Client: Which surface does my nanobody cover on its target, a bacterial PIN domain-containing protein?

Target sequence: MRVLIDTHVFIWWTSDVKKLSSRVHDLLLNPSTEAILSMVSIWEMQIKLSLGKLQFRTALSELVDDEINRNRIELLPLSLSHIYALSNLPNHHRDPFDRILIAQSMDEDLQILSIDEKFDAYGVKRLW

Starting nanobody: QVQLQESGGGLVQAGGSLRLSCAASGRTFSLYSMGWFRQAPGKEREFVATIVLSYGSTYYTDSVKGRFTISRDNAKNTVYLQMNSLKPDDTAVYYCAASERLRRNFRRSDVYDYWGQGTQVTVSS

Consultant: It covers helices and adjoining loops, with a largely hydrophobic patch at target Trp13, Val17 and Leu29 and a charged stretch at Asp66, Glu67, Arg70 and Arg72. All structures and binding effects here are computed, and none is measured. Numbering runs sequentially along each chain, without an antibody scheme. Each round mutates the binder and is compared with the baseline, the best design so far.

Client: What does p.Arg103Phe do in CDR3?

Consultant: Binder Arg103 forms a salt bridge with target Asp66, near the like-charged Arg70. With phenylalanine, predicted affinity is far lower, so the baseline stays. No reliable binding pose emerges, though losing the charge pair is a plausible cause.

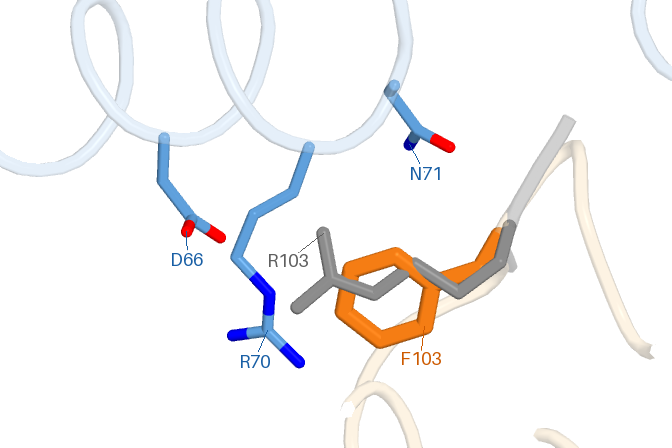
Binder p.Arg103Phe near target Asp66, Arg70 and Asn71, with the old side chain gray, the new one orange and target residues blue. Here and below, any dashes link polar atoms that lie close in one sampled model; the text follows the consensus of the predictions, so the two can differ.

Client: And p.Arg103His?

Consultant: It replaces the same partner of target Asp66. This variant is predicted to bind far worse and is dropped. Its placement is also uncertain; shorter and mostly neutral, histidine probably cannot sustain the salt bridge.

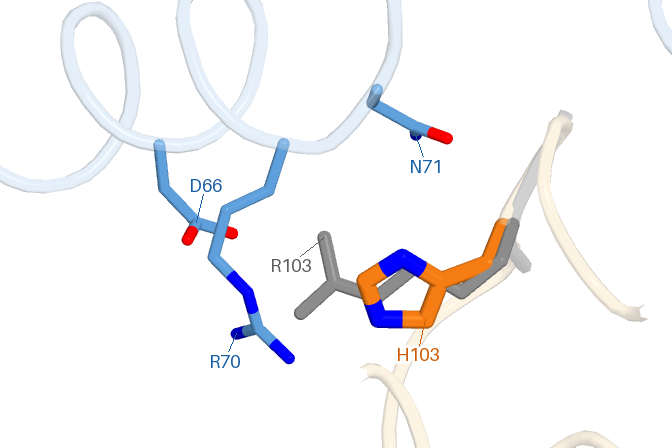
Binder p.Arg103His beside target Asp66, Arg70 and Asn71.

Client: What about p.Leu102Ala?

Consultant: This CDR3 leucine rests against target Trp13, Val17 and Leu29, and its backbone hydrogen-bonds to Asn71. Predicted affinity increases greatly, making this the baseline. Alanine keeps the Trp13 and Asn71 contacts, while binder Tyr32 trades a bond to the target Ser15 backbone for packing and a hydrogen bond with His25. The smaller residue may let the loops settle more closely.

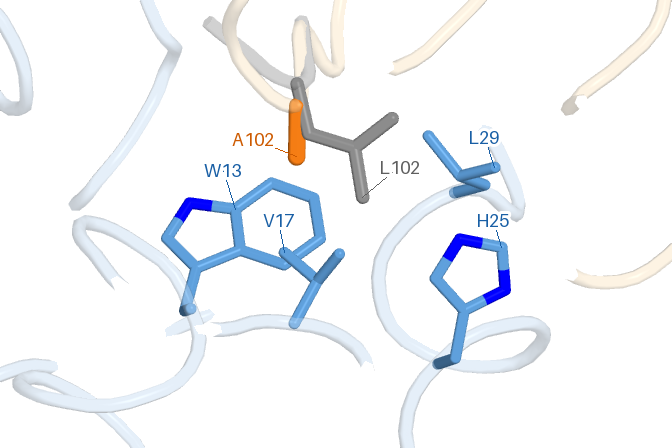
Binder p.Leu102Ala with target Trp13, Val17, His25 and Leu29.

Client: How does p.Val111Ala fare?

Consultant: Binder Val111, in CDR3, only grazes target Arg70. Predicted affinity is essentially unchanged, and valine stays. Alanine is just as peripheral, and the nearby contact shifts seem to balance out.

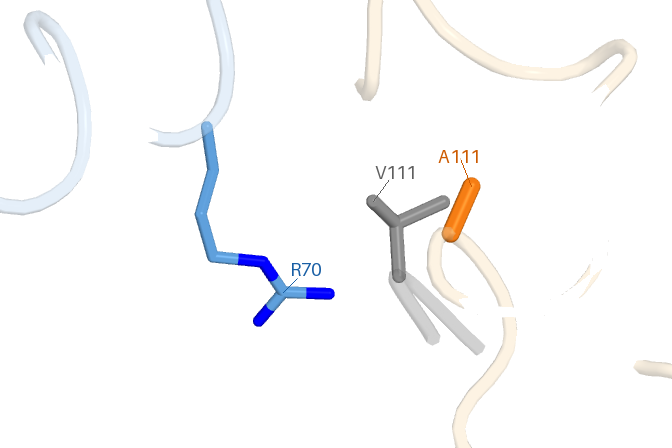
Binder p.Val111Ala next to target Arg70.

Client: In CDR2, what happens with p.Tyr59Trp?

Consultant: The tyrosine lies against target Leu29. The modelled interface improves, and tryptophan joins the baseline. It reaches target Asn30 and Pro31, while binder Phe106 gains contact with Pro31 and binder Arg104 bonds to the Asn30 backbone. The broader ring probably covers this loop more fully.

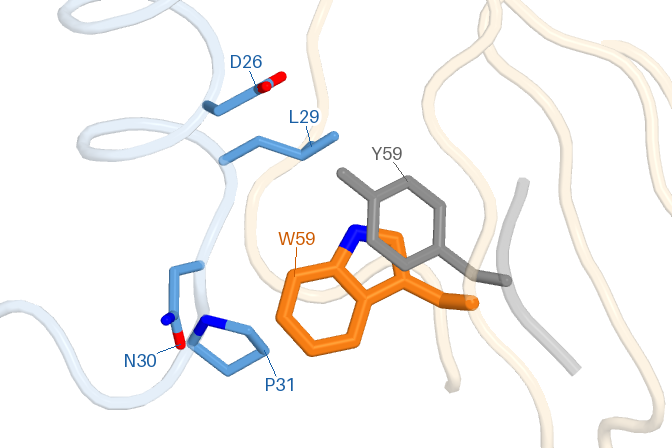
Binder p.Tyr59Trp with target Asp26, Leu29, Asn30 and Pro31.

Client: Suppose p.Arg103Tyr comes with p.Arg104Trp?

Consultant: Binder Arg103 pairs with target Asp66. Its neighbor Arg104 touches target Trp13, Leu28 and Asn71 and hydrogen-bonds to the backbone of Leu28, Asn30, Thr33 and Arg72. The pair is expected to reduce affinity sharply and is discarded. No dependable pose results; aromatic rings probably cannot replace those polar interactions, but neither mutation can be singled out.

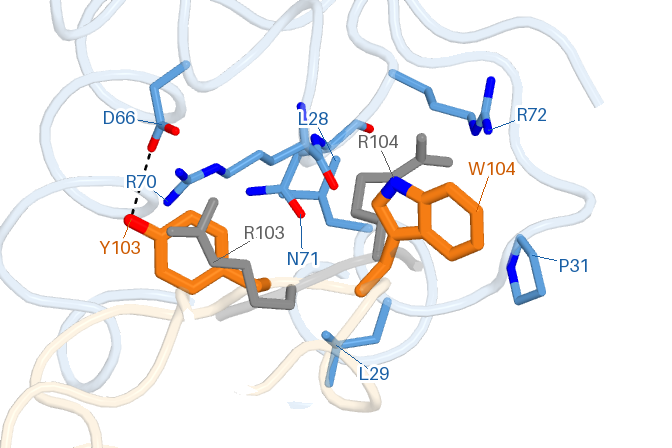
Binder p.Arg103Tyr and p.Arg104Trp amid target Leu28, Leu29, Pro31, Asp66, Arg70, Asn71 and Arg72.

Client: And p.Asp110Gly?

Consultant: In the baseline, this CDR3 aspartate has no lasting contact with the target. The variant is predicted to bind about equally well and is not kept. Glycine makes none either, which probably explains the tie.

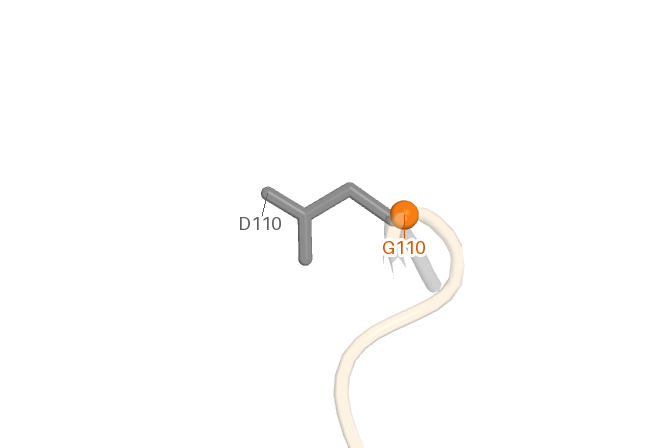
Binder p.Asp110Gly, with no target residue close enough to draw.

Client: What of p.Tyr32Pro in CDR1?

Consultant: The tyrosine contacts target Val17 and His25, hydrogen-bonding to the latter. Predicted affinity decreases, so tyrosine remains. Proline retains only Val17, and binder Tyr55 loses its hold on that same valine. Both the ring and its hydroxyl may be useful here.

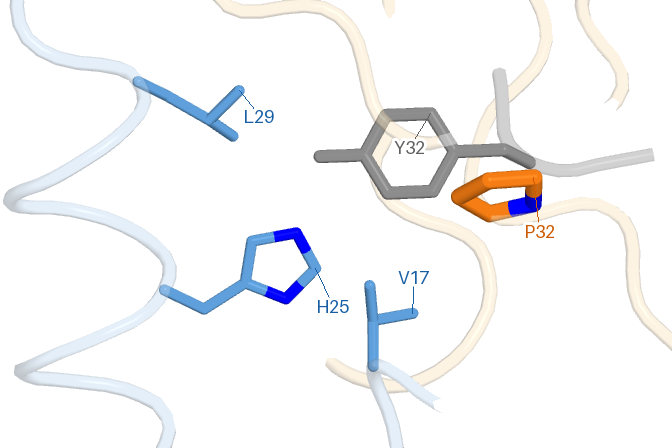
Binder p.Tyr32Pro near target Val17, His25 and Leu29.

Client: How about p.Arg104Ser?

Consultant: This is the arginine that bonds to the target backbone at Leu28, Asn30, Thr33 and Arg72. The modelled interface deteriorates severely, and the baseline holds. Serine touches target Leu29 and bonds to Asn71, but that wider network is gone. Arginine's reach and hydrogen-bond donors apparently outweigh any repulsion from target Arg72.

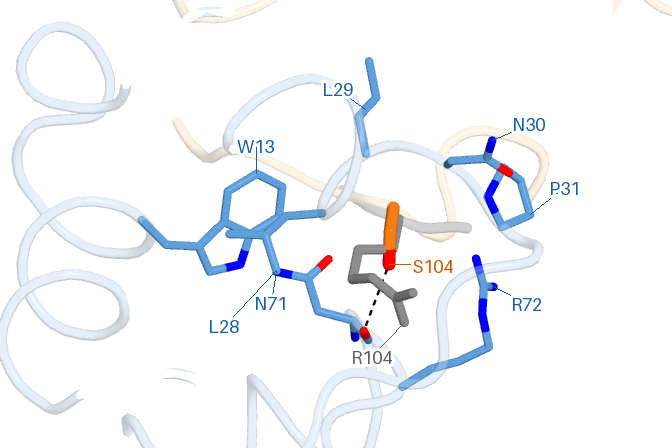
Binder p.Arg104Ser with target Trp13, Leu28, Leu29, Asn30, Pro31, Asn71 and Arg72.

Client: What do p.Arg103Gln and p.Arg107Ser do together?

Consultant: Binder Arg103 supplies its salt bridge to target Asp66, whereas Arg107, also in CDR3, just brushes Pro31. Predicted affinity is much lower, so neither is kept. Glutamine only skims target Trp13, Leu29 and Asn71, and serine makes no stable contact. Given the earlier single mutations at 103, the lost charge is the likelier cause, though this round cannot separate them.

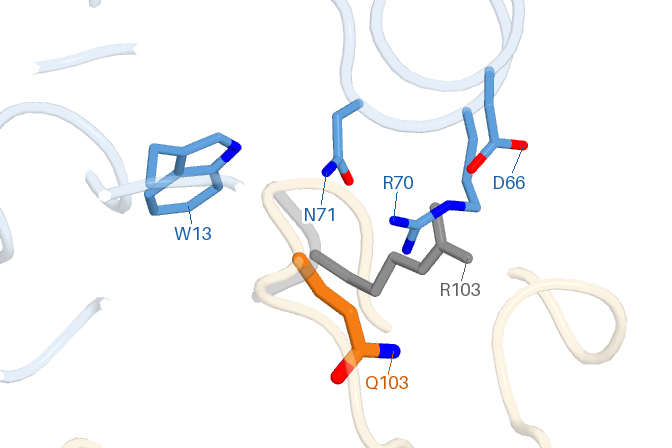
Binder p.Arg103Gln near target Trp13, Asp66, Arg70 and Asn71.

Client: And p.Phe106Tyr?

Consultant: This CDR3 ring sits against target Leu29 and Pro31. The mutation is expected to reduce affinity and is set aside. Tyrosine hardly reaches either residue, and binder Arg104 loses its bond to target Asn30. The hydroxyl may fit poorly on this nonpolar surface.

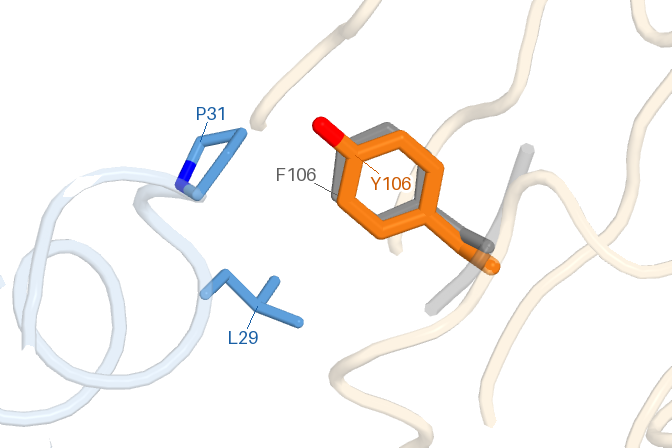
Binder p.Phe106Tyr beside target Leu29 and Pro31.

Client: What about p.Tyr32His with p.Ala102Asn?

Consultant: Binder Tyr32 engages target Val17 and His25, while Ala102 meets Trp13 and Asn71. The combination is predicted to bind much worse and goes no further. Histidine keeps only Val17. Asparagine adds hydrogen bonds to target His25 and the Trp13 backbone, yet binder Arg101 loses its salt bridge to target Glu67. Crowding at 102 could contribute, but the effects are entangled.

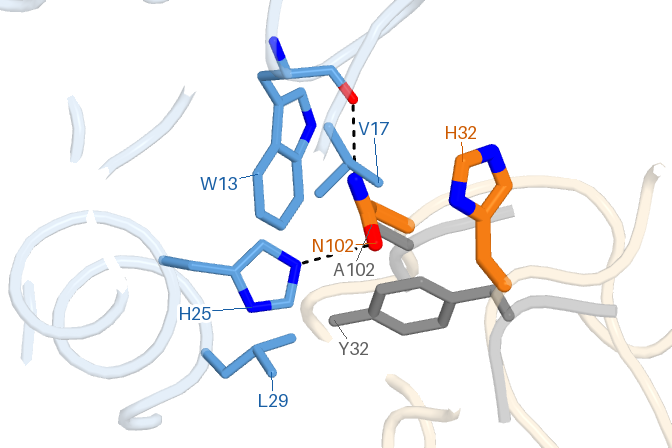
Binder p.Tyr32His and p.Ala102Asn with target Trp13, Val17, His25 and Leu29.

Client: Back in CDR2, what does p.Tyr55Ile do?

Consultant: The tyrosine spans target Val17, Ser22 and His25 and bonds to the backbone of Val17 and Leu20. Predicted affinity decreases steeply, leaving the baseline as it is. Isoleucine reaches only His25, and binder Ser57 loses its bond to target Asp26. A branched chain probably cannot cover what a flat ring does.

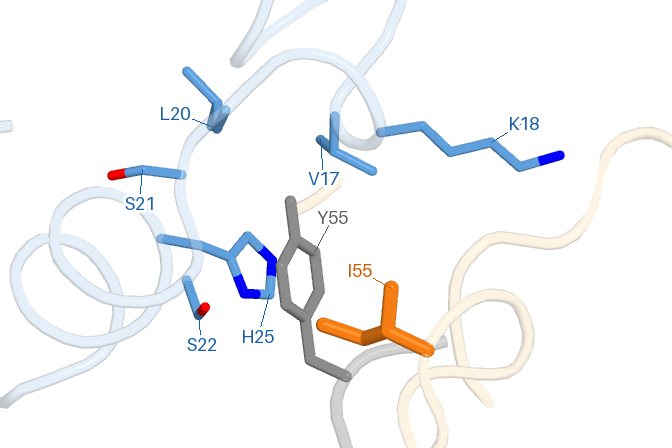
Binder p.Tyr55Ile near target Val17, Lys18, Leu20, Ser21, Ser22 and His25.

Client: And p.Ser54Tyr with p.Tyr55Phe?

Consultant: Binder Ser54 touches target Lys18, and Tyr55 has the contacts just described. Predicted affinity is higher, and both enter the baseline. Phenylalanine preserves the packing without the hydrogen bonds, suggesting that the ring matters more than the hydroxyl. The new Tyr54 may offer target Lys18 more surface, but neither mutation earns the credit alone.

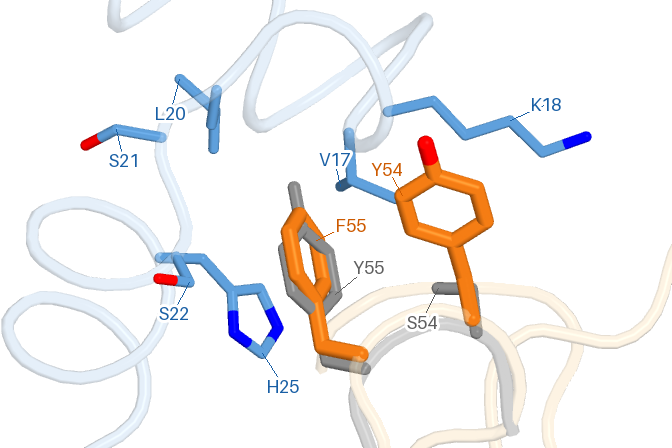
Binder p.Ser54Tyr and p.Tyr55Phe with target Val17, Lys18, Leu20, Ser21, Ser22 and His25.

Client: What happens with p.Arg107His?

Consultant: The arginine has only a glancing contact with target Pro31. The modelled interface is about as good as before, and arginine stays. Histidine finds no steady partner, so this position seems to contribute little.

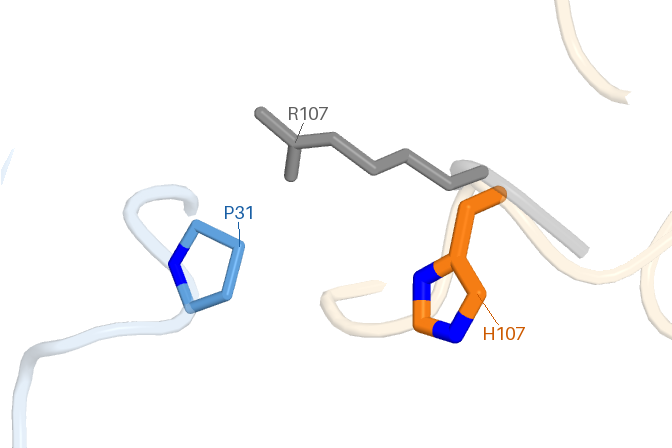
Binder p.Arg107His near target Pro31.

Client: How do p.Trp59Asp and p.Asn105Gly fare together?

Consultant: Binder Trp59 covers target Asn30 and Pro31, while Asn105, in CDR3, leans on Arg72 and hydrogen-bonds to it. Predicted affinity is lower, so both are dropped. Neither replacement holds a contact, and binder Phe106 loses target Pro31. Either loss could account for the result.

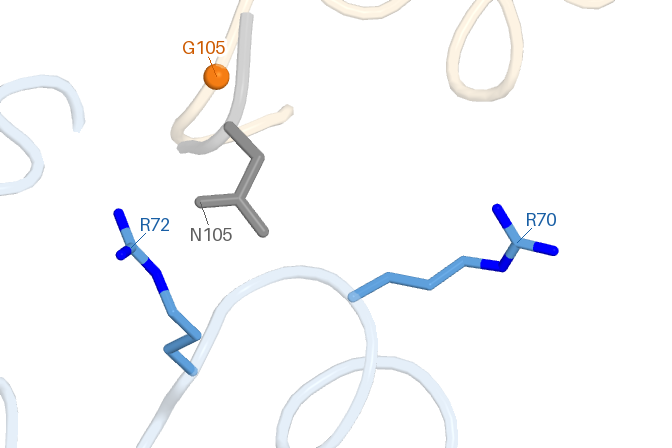
Binder p.Asn105Gly beside target Arg70 and Arg72.

Client: And p.Asn105Phe?

Consultant: It replaces the same asparagine bonded to target Arg72. The modelled interface deteriorates, and the baseline stands. Phenylalanine touches target Pro31, Asn71 and Arg72, but the hydrogen bond disappears and binder Trp59 loses Pro31. The added packing apparently fails to compensate.

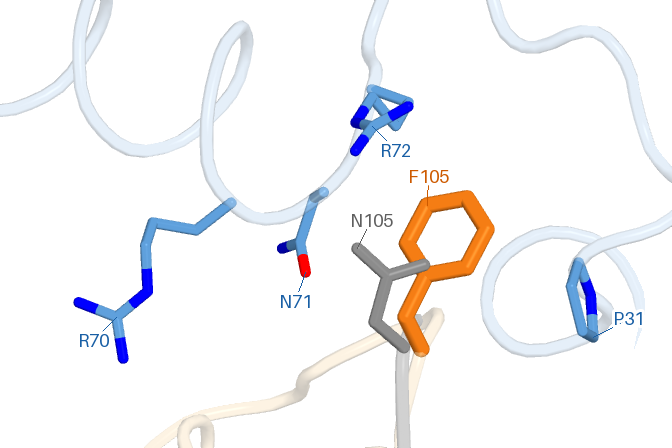
Binder p.Asn105Phe with target Pro31, Arg70, Asn71 and Arg72.

Client: Which design is best overall?

Consultant: The one carrying p.Ser54Tyr, p.Tyr55Phe, p.Tyr59Trp and p.Leu102Ala. It is predicted to bind far better than the starting nanobody, with a confidently modelled interface.

Final sequence: QVQLQESGGGLVQAGGSLRLSCAASGRTFSLYSMGWFRQAPGKEREFVATIVLYFGSTWYTDSVKGRFTISRDNAKNTVYLQMNSLKPDDTAVYYCAASERARRNFRRSDVYDYWGQGTQVTVSS

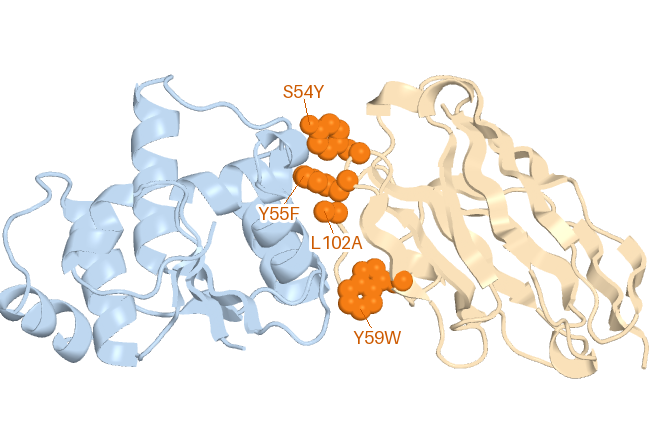
The final complex, with the target pale blue, the binder pale orange and side chains that differ from the start as orange spheres.

Client: So what does this target want from a binder?

Consultant: The predictions favor arginine at binder 103 for target Asp66, and at 104 for the target backbone around Leu28 to Thr33 and Arg72. Binder Arg101 also pairs with target Asp66 and Glu67, though no round varies it. Binder 102 suits a small alanine against target Trp13, and 105 an asparagine that bonds to Arg72.

Around these, they favor aromatic rings: binder Tyr32 and Phe55 on target Val17 and His25, Trp59 on Asn30 and Pro31, and Phe106 on Leu29 and Pro31. Binder Tyr54 by target Lys18 is supported only together with Phe55. Binder positions 107, 110 and 111 appear tolerant. The changes to avoid are replacing arginine at 103 or 104, bulk at 102 or 105, losing the ring at 32 or 55, and a hydroxyl on the ring at 106.